# Mutating a minibinder against a diguanylate cyclase

The target is a diguanylate cyclase from Pseudomonadota.

Target sequence: MLTGTLNRRSIVQNLQAALDDPTQTPCVLALDIDFFKKVNDTHGHQTGDQVLIHFCRTIETMLRKGDLLGRMGGEEFLVVANTPSLTDAMGLAERIRASIASTPCPCSPDTPIAITTSVGVAQPRVGETMEQLLERADEALYRAKHAGRNRVMMAGAAIA

Starting minibinder sequence: QQQQQQEDEDIFEDIFQYMTIKLQEADDKYLNDDDEDADEKYEEEAKKIYEEAAKKLKENVTEEDYQYYKNKLLRMFKLFLDFFRERRRQQ

All structures and binding effects described here come from computation, not from measurement.

## Candidate 1: F80L

Each candidate is compared with the template, the best design so far, which is initially the starting binder. F80L replaces Phe80, in the binder's third helix, where it rests against target Glu94.

Predicted affinity falls sharply, and no reliable binding pose emerges. Leucine is still hydrophobic, but its shorter, branched side chain may fill this space poorly.

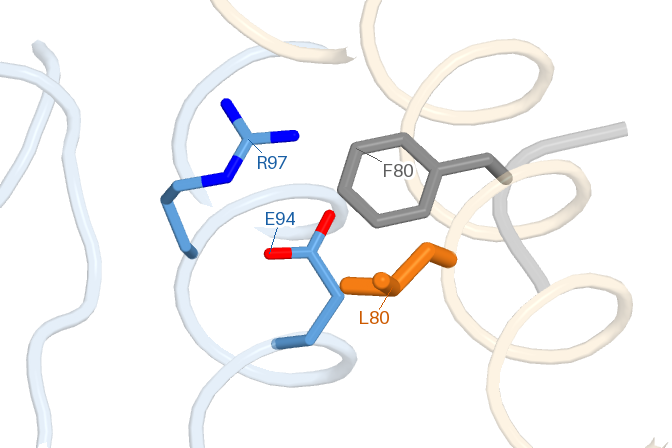
F80L overlaid on the template's pose near target Glu94 and Arg97, with the old side chain gray, the new one orange and target residues blue. Only one of the repeated predictions is pictured each time, with dashes for its possible hydrogen bonds; the description keeps to bonds found in a majority of the models.

## Candidate 2: L79N

The neighboring binder residue, Leu79, lies against Gly91, Glu94 and Arg95 on a target helix.

With asparagine there, predicted affinity falls and the binder's placement becomes uncertain. A polar amide probably suits this spot less well than hydrocarbon, which can cover glycine and the aliphatic stems of charged residues.

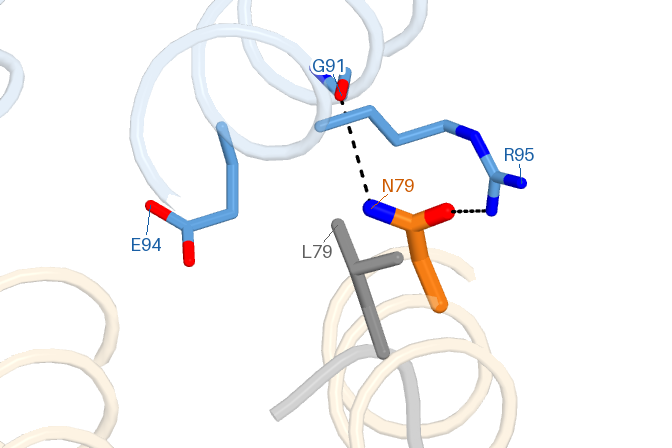
L79N beside target Gly91, Glu94 and Arg95.

## Candidate 3: E13R, Q24N, D27T and F83Q

In binder helix 1, Glu13 touches target Met154, and Asp27 forms a salt bridge with Arg97. Gln24 contacts target Arg151 and hydrogen-bonds to Glu94 and the Val152 backbone. In helix 3, Phe83 covers target Arg95, Ala98 and Ser99.

The result is a steep fall in predicted affinity, with no dependable pose. Losing an aromatic ring and a charge pair could both matter, but the four effects cannot be separated.

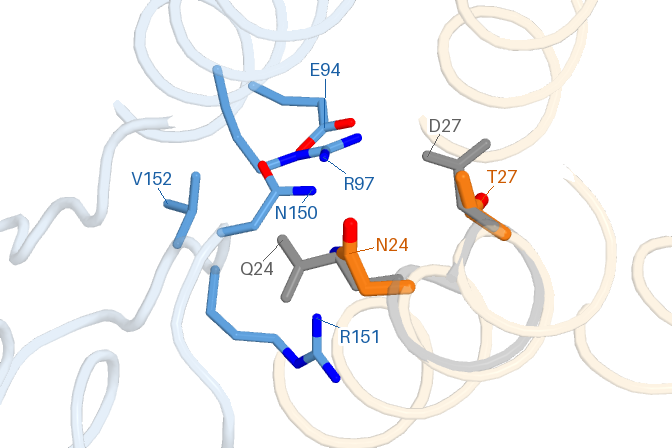
Q24N and D27T overlaid on the template's pose near target Glu94, Arg97 and Arg151.

## Candidate 4: F12Q, D14L, M76N and L79M

Binder Phe12 contacts target Thr87, while Asp14 only grazes Ala157 and Ala158. In helix 3, Met76 meets target Met90 and Glu94, and Leu79 covers Gly91, Glu94 and Arg95.

Predicted affinity falls a long way, and the complex cannot be modelled with confidence. Two hydrophobic contact residues become amides, a plausible cost, although no single mutation can be blamed.

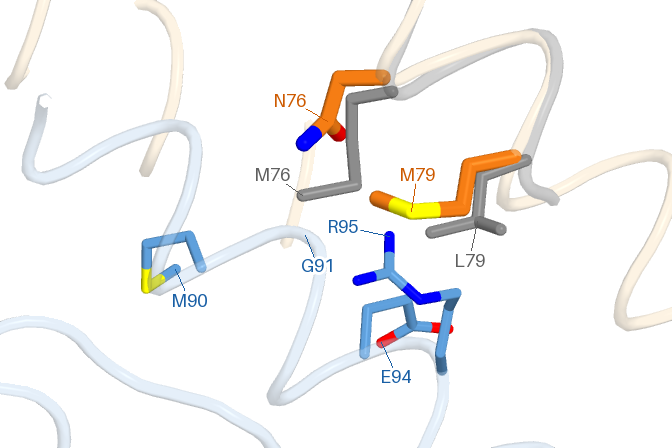
L79M and M76N overlaid on the template's pose near target Met90, Gly91, Glu94 and Arg95.

## Candidate 5: E13H

Here only binder Glu13 changes, the helix 1 residue that leans on Met154 in a target strand.

Predicted affinity rises, making this candidate the template. His13 keeps the Met154 contact and also reaches target Leu86, while binder Arg75 gains a salt bridge with target Asp88. The ring may sit more comfortably than a carboxylate among these nonpolar residues, though the distant salt bridge could also account for the gain.

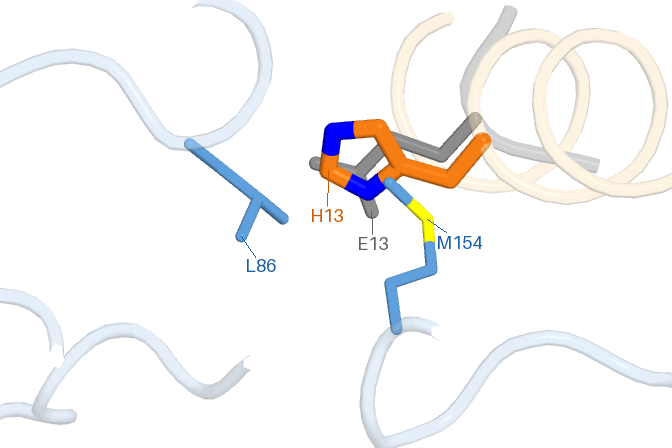
E13H beside target Leu86 and Met154.

## Candidate 6: D27Q

This mutation removes the charge that pairs binder Asp27 with target Arg97.

Predicted affinity falls, so the template keeps aspartate. Gln27 hydrogen-bonds to target Glu94 instead, and binder Gln24 loses its bond to the Val152 backbone. In this setting, the new bond apparently does not repay the two lost interactions.

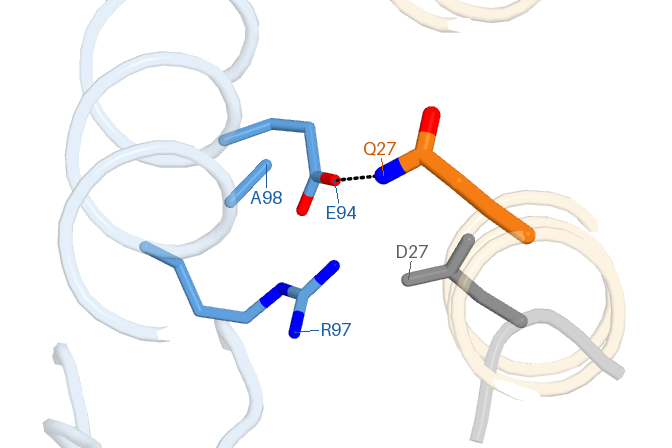
D27Q beside target Glu94, Arg97 and Ala98.

## Candidate 7: F16D, Q24L, M76H and F80K

Binder Phe16 rests on target Thr87 and Met90, Met76 on Met90, Gly91 and Glu94, and Phe80 on Glu94. Gln24 hydrogen-bonds to target Glu94 and the Val152 backbone while touching Arg97 and Arg151.

A large fall in predicted affinity follows, leaving no trustworthy pose. The set puts charges where rings were and hydrocarbon where hydrogen bonds were, so several mismatches may contribute.

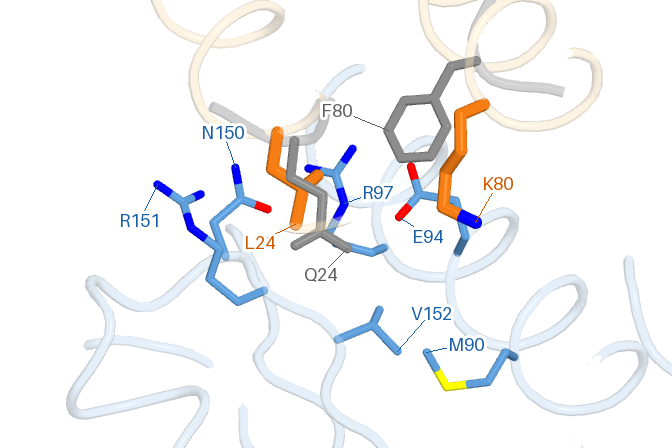
Q24L and F80K overlaid on the template's pose near target Met90, Glu94, Arg97 and Val152.

## Candidate 8: Q24M

Binder Gln24, with its hydrogen bonds to target Glu94 and the Val152 backbone, now changes alone.

Predicted affinity falls heavily, and the model settles on no convincing complex. Methionine is similar in length but cannot replace the amide's hydrogen bonds, suggesting that this charged part of the target needs a polar partner.

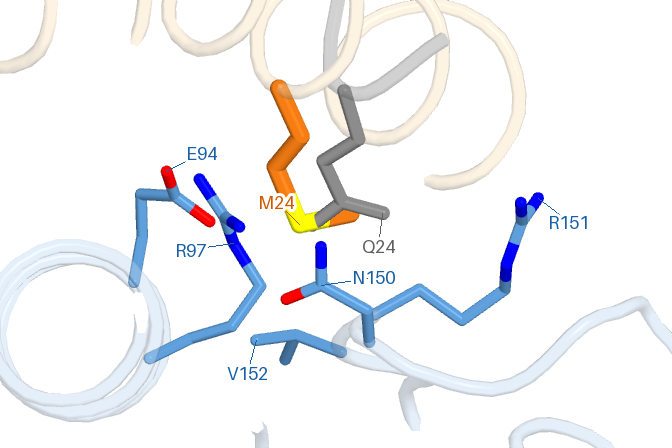
Q24M beside target Glu94, Arg97, Arg151 and Val152.

## Candidate 9: T20F, D27Q, K72D and R75K

In binder helix 1, Thr20 hardly reaches target Met90 and Val152, and Asp27 pairs with Arg97. In helix 3, Lys72 touches and hydrogen-bonds to target Thr87, and Arg75 pairs with Asp88.

Together these mutations raise predicted affinity, and all four enter the template. Phe20 fits against target Met90, Glu94 and Val152, and Gln27 bonds to Glu94. Asp72 preserves the Thr87 hydrogen bond, while Lys75 retains the Asp88 bridge and adds contact with Thr87.

Elsewhere, binder Glu25 and Asp28 gain salt bridges with target Arg151 and Arg97, respectively. Binder Gln24 trades its Glu94 bond and Arg151 contact for a bond to the target's Asn150 backbone, and Phe12 leaves Thr87. Filling the gap at position 20 is an attractive explanation, but it is not tested alone. D27Q, unfavorable by itself, may be tolerable because Asp28 now serves Arg97.

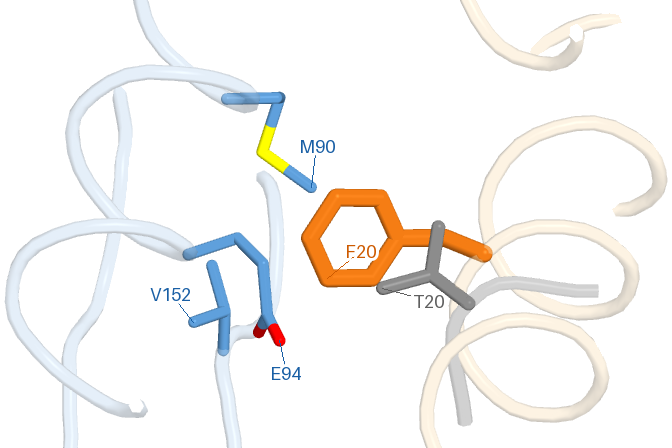
T20F beside target Met90, Glu94 and Val152.

## Candidate 10: Q17L

Binder Gln17, in helix 1, hydrogen-bonds to the backbone of target Val152 and Met154 and lies against Met153, Met154 and Ala157.

With leucine, predicted affinity falls steeply. Leu17 only brushes target Met90, Met154 and Ala157. Binder Gln24 shifts from Asn150 back to Glu94, and the Glu25 bridge to target Arg151 disappears. Although the strand carries hydrophobic side chains, its exposed backbone probably needs the hydrogen bonds that an amide supplies.

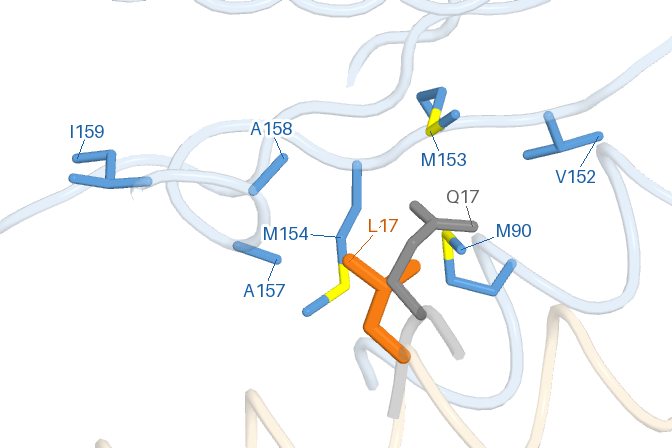
Q17L beside target Val152, Met153, Met154 and Ala157.

## Candidate 11: H13E

Binder His13, which now touches only target Met154, reverts to glutamate.

Predicted affinity is essentially unchanged, and the template stays. Glu13 makes the same contact. Histidine's earlier advantage seems to depend on its surroundings, consistent with the Leu86 contact being absent from this template.

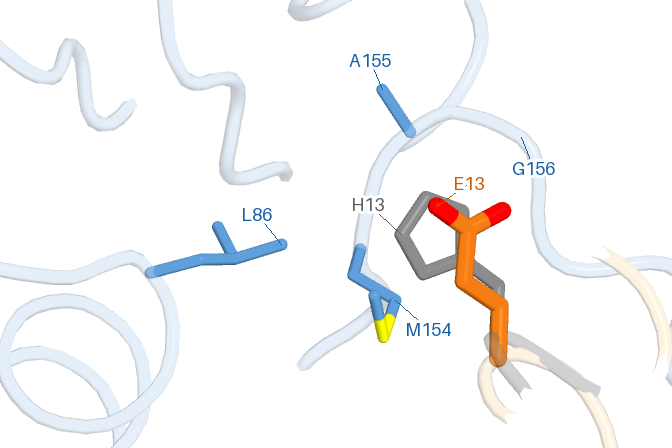
H13E beside target Leu86, Met154, Ala155 and Gly156.

## Candidate 12: E25Y

Glu25, in binder helix 1, forms a salt bridge with target Arg151.

Tyrosine leaves predicted affinity about level and is not carried forward. Tyr25 hydrogen-bonds to the same arginine, so a neutral polar partner appears to serve as well as a charged one.

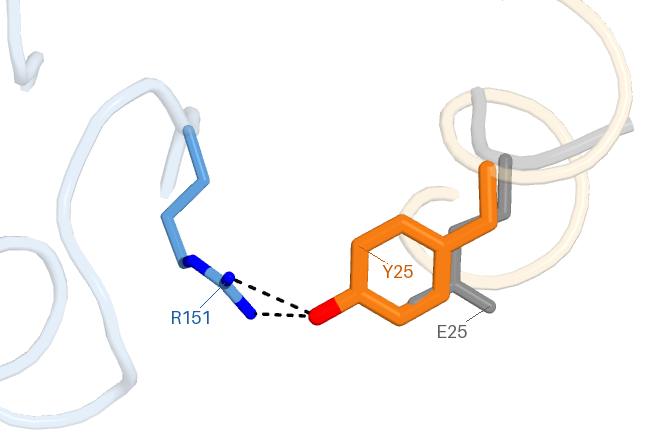
E25Y beside target Arg151.

## Candidate 13: F83T

In this template, binder Phe83 spreads across target Gly91, Glu94 and Arg95.

Predicted affinity falls with the substitution. Thr83 makes only a glancing contact with target Ala98. Binder Leu79 gains contact with Gly91, and Gln24 with Arg151, but these evidently do not compensate. Threonine is probably too small to cover this face of the target helix.

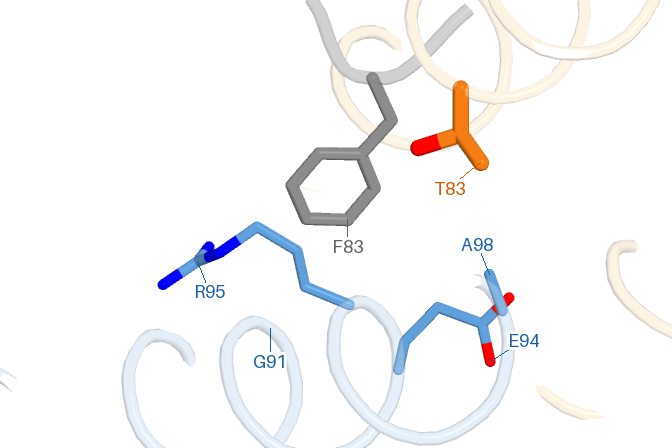
F83T beside target Gly91, Glu94, Arg95 and Ala98.

## Candidate 14: Q24S

Binder Gln24 currently leans on target Arg97 and hydrogen-bonds to the Asn150 backbone.

Serine brings a rise in predicted affinity and joins the template. Its hydroxyl bonds to both target Glu94 and Arg97, and binder Ile21 gains contact with Arg151. A hydroxyl can donate and accept hydrogen bonds, which suits these oppositely charged partners, and its small size may let helix 1 settle closer. Unlike methionine, it preserves the position's polarity.

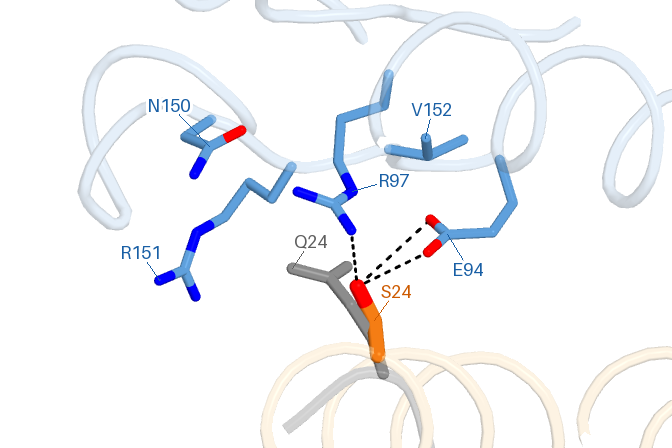
Q24S beside target Glu94, Arg97, Asn150 and Arg151.

## Candidate 15: H13E

The reversion of binder His13, still touching target Met154, is repeated with Ser24 present.

Predicted affinity holds steady, and histidine remains. Glu13 keeps the Met154 contact, while the hydrogen bond from binder Asp72 to target Thr87 disappears. Neither the choice between these side chains nor that bond seems decisive here.

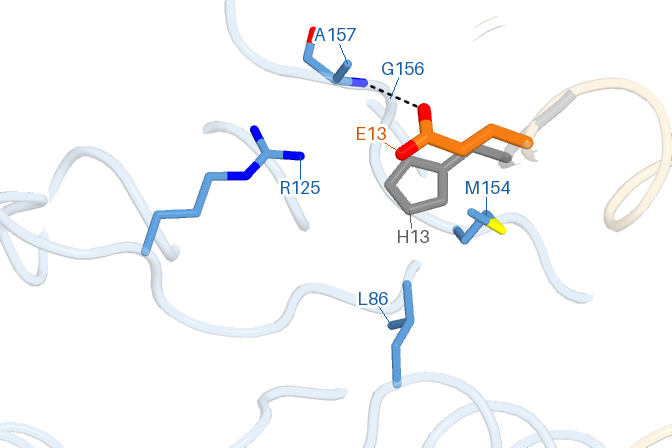
H13E beside target Leu86, Arg125, Met154 and Ala157.

## Candidate 16: D14F, Y18R, F80M and F83Y

Binder Asp14 touches target Ala158 and bonds to its backbone, whereas Tyr18 has no lasting target contact. Phe80 rests on target Glu94, and Phe83 on Gly91, Glu94 and Arg95.

Little happens to predicted affinity, so the template stands. Phe14 and Arg18 make no stable contacts, and binder Asp72 loses its Thr87 bond. Met80 maintains contact with target Glu94, while Tyr83 covers Arg95 and Ala98 and bonds to the Arg95 backbone.

Flexible methionine may fit position 80 where branched leucine does not, and tyrosine retains a ring at 83. Gains and losses could also be cancelling.

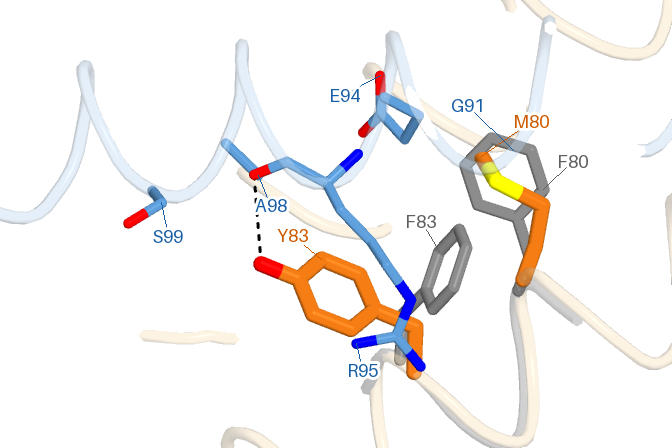
F83Y and F80M beside target Gly91, Glu94, Arg95 and Ala98.

## Candidate 17: Y18W, F20M, D28Q and D72E

Binder Tyr18 has no regular partner on the target, but Phe20 contacts Met90, Glu94 and Val152. Asp28 pairs with target Arg97, and Asp72 bonds to Thr87.

Predicted affinity falls markedly. Met20 retains target Met90 and Val152 but misses Glu94, and neither Gln28 nor Trp18 holds a contact. Glu72 keeps the Thr87 bond. Binder His13 regains target Leu86, while Ile21 loses Arg151 and Gln27 loses its Glu94 bond. Reduced packing at position 20 and the missing Arg97 bridge are likely contributors, though neither is isolated.

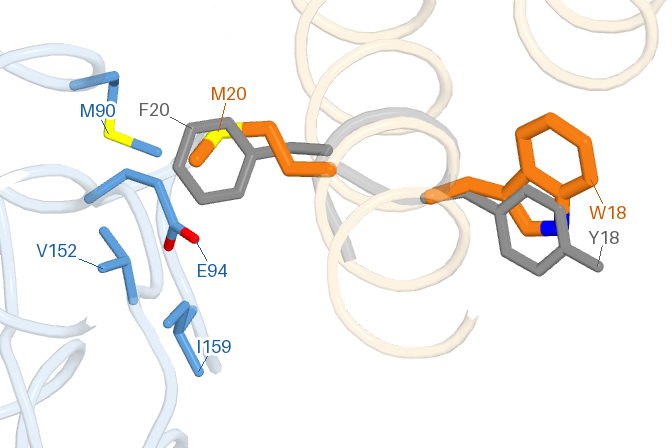
F20M and Y18W beside target Met90, Glu94, Val152 and Ile159.

## Candidate 18: K75S, F80K, F83E and R87Q

These mutations all lie in binder helix 3. Lys75 touches target Thr87 and pairs with Asp88, Phe80 meets Glu94, Phe83 covers Gly91, Glu94 and Arg95, and Arg87 contacts Ala98.

The fall in predicted affinity is large. Ser75 keeps only the Thr87 contact, Lys80 scarcely reaches Glu94, and Gln87 loses its hold, although Glu83 forms a salt bridge with target Arg95. Binder Phe16 gains target Leu86, but Ile21 loses Arg151 and Ser24 loses both hydrogen bonds. Matching the target's charges seems a poor substitute for covering its surface, though the four mutations act together.

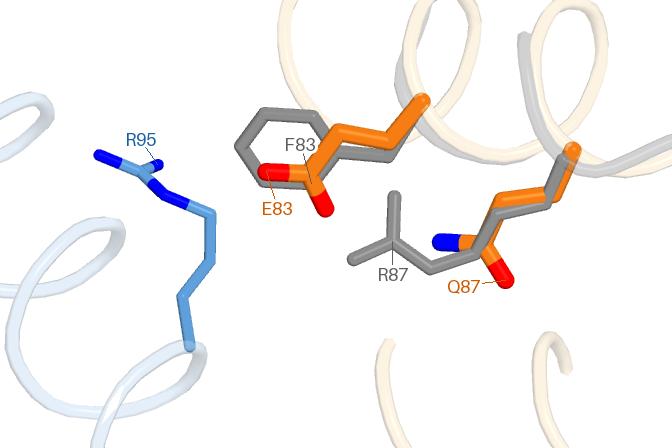
F83E and R87Q near target Arg95, with the template binder overlaid on the new pose.

## The final design: E13H, T20F, Q24S, D27Q, K72D and R75K

Candidate 14 is the best overall, with a confidently modelled interface and predicted affinity far above that of the starting binder.

Final minibinder sequence: QQQQQQEDEDIFHDIFQYMFIKLSEAQDKYLNDDDEDADEKYEEEAKKIYEEAAKKLKENVTEEDYQYYKNDLLKMFKLFLDFFRERRRQQ

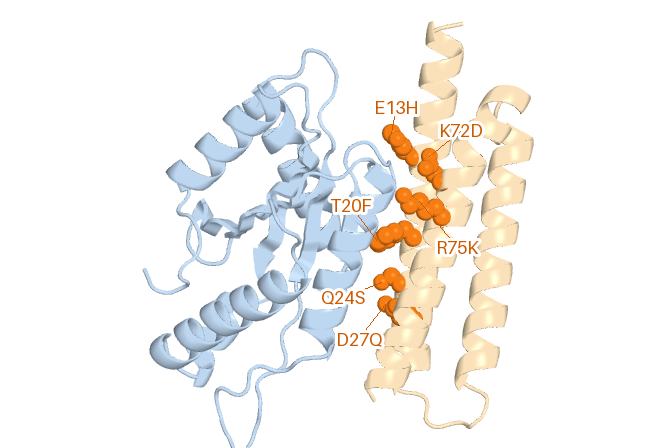
The final complex, with the target pale blue, the binder pale orange and side chains that differ from the start shown as orange spheres.

## What this target wants from a binder

The predictions favor broad, largely nonpolar side chains against the target helix running from Thr87 to Ala98. Binder Phe16, Phe20, Met76, Phe80 and Phe83 provide this cover. Single mutations support phenylalanine over leucine at 80 and over threonine at 83, and, in the starting binder, leucine over asparagine at 79. Methionine at 80 and tyrosine at 83 are tolerated within a combined change. Evidence for positions 16, 20 and 76 comes only from groups of mutations.

Polar side chains are favored where the target offers hydrogen bonds. Binder Gln17 engages the strand backbone at Val152 and Met154, and small Ser24 links Glu94 with Arg97. Around them, binder Asp28 and Lys75 pair with target Arg97 and Asp88, although their individual value is untested. Position 25 accepts glutamate or tyrosine opposite Arg151, and position 13 accepts histidine or glutamate in the later templates.

The changes to avoid, according to these predictions, are hydrophobic replacements at 17 and 24, small or charged substitutes for the contact phenylalanines, and leaving target Arg97 without an acidic partner.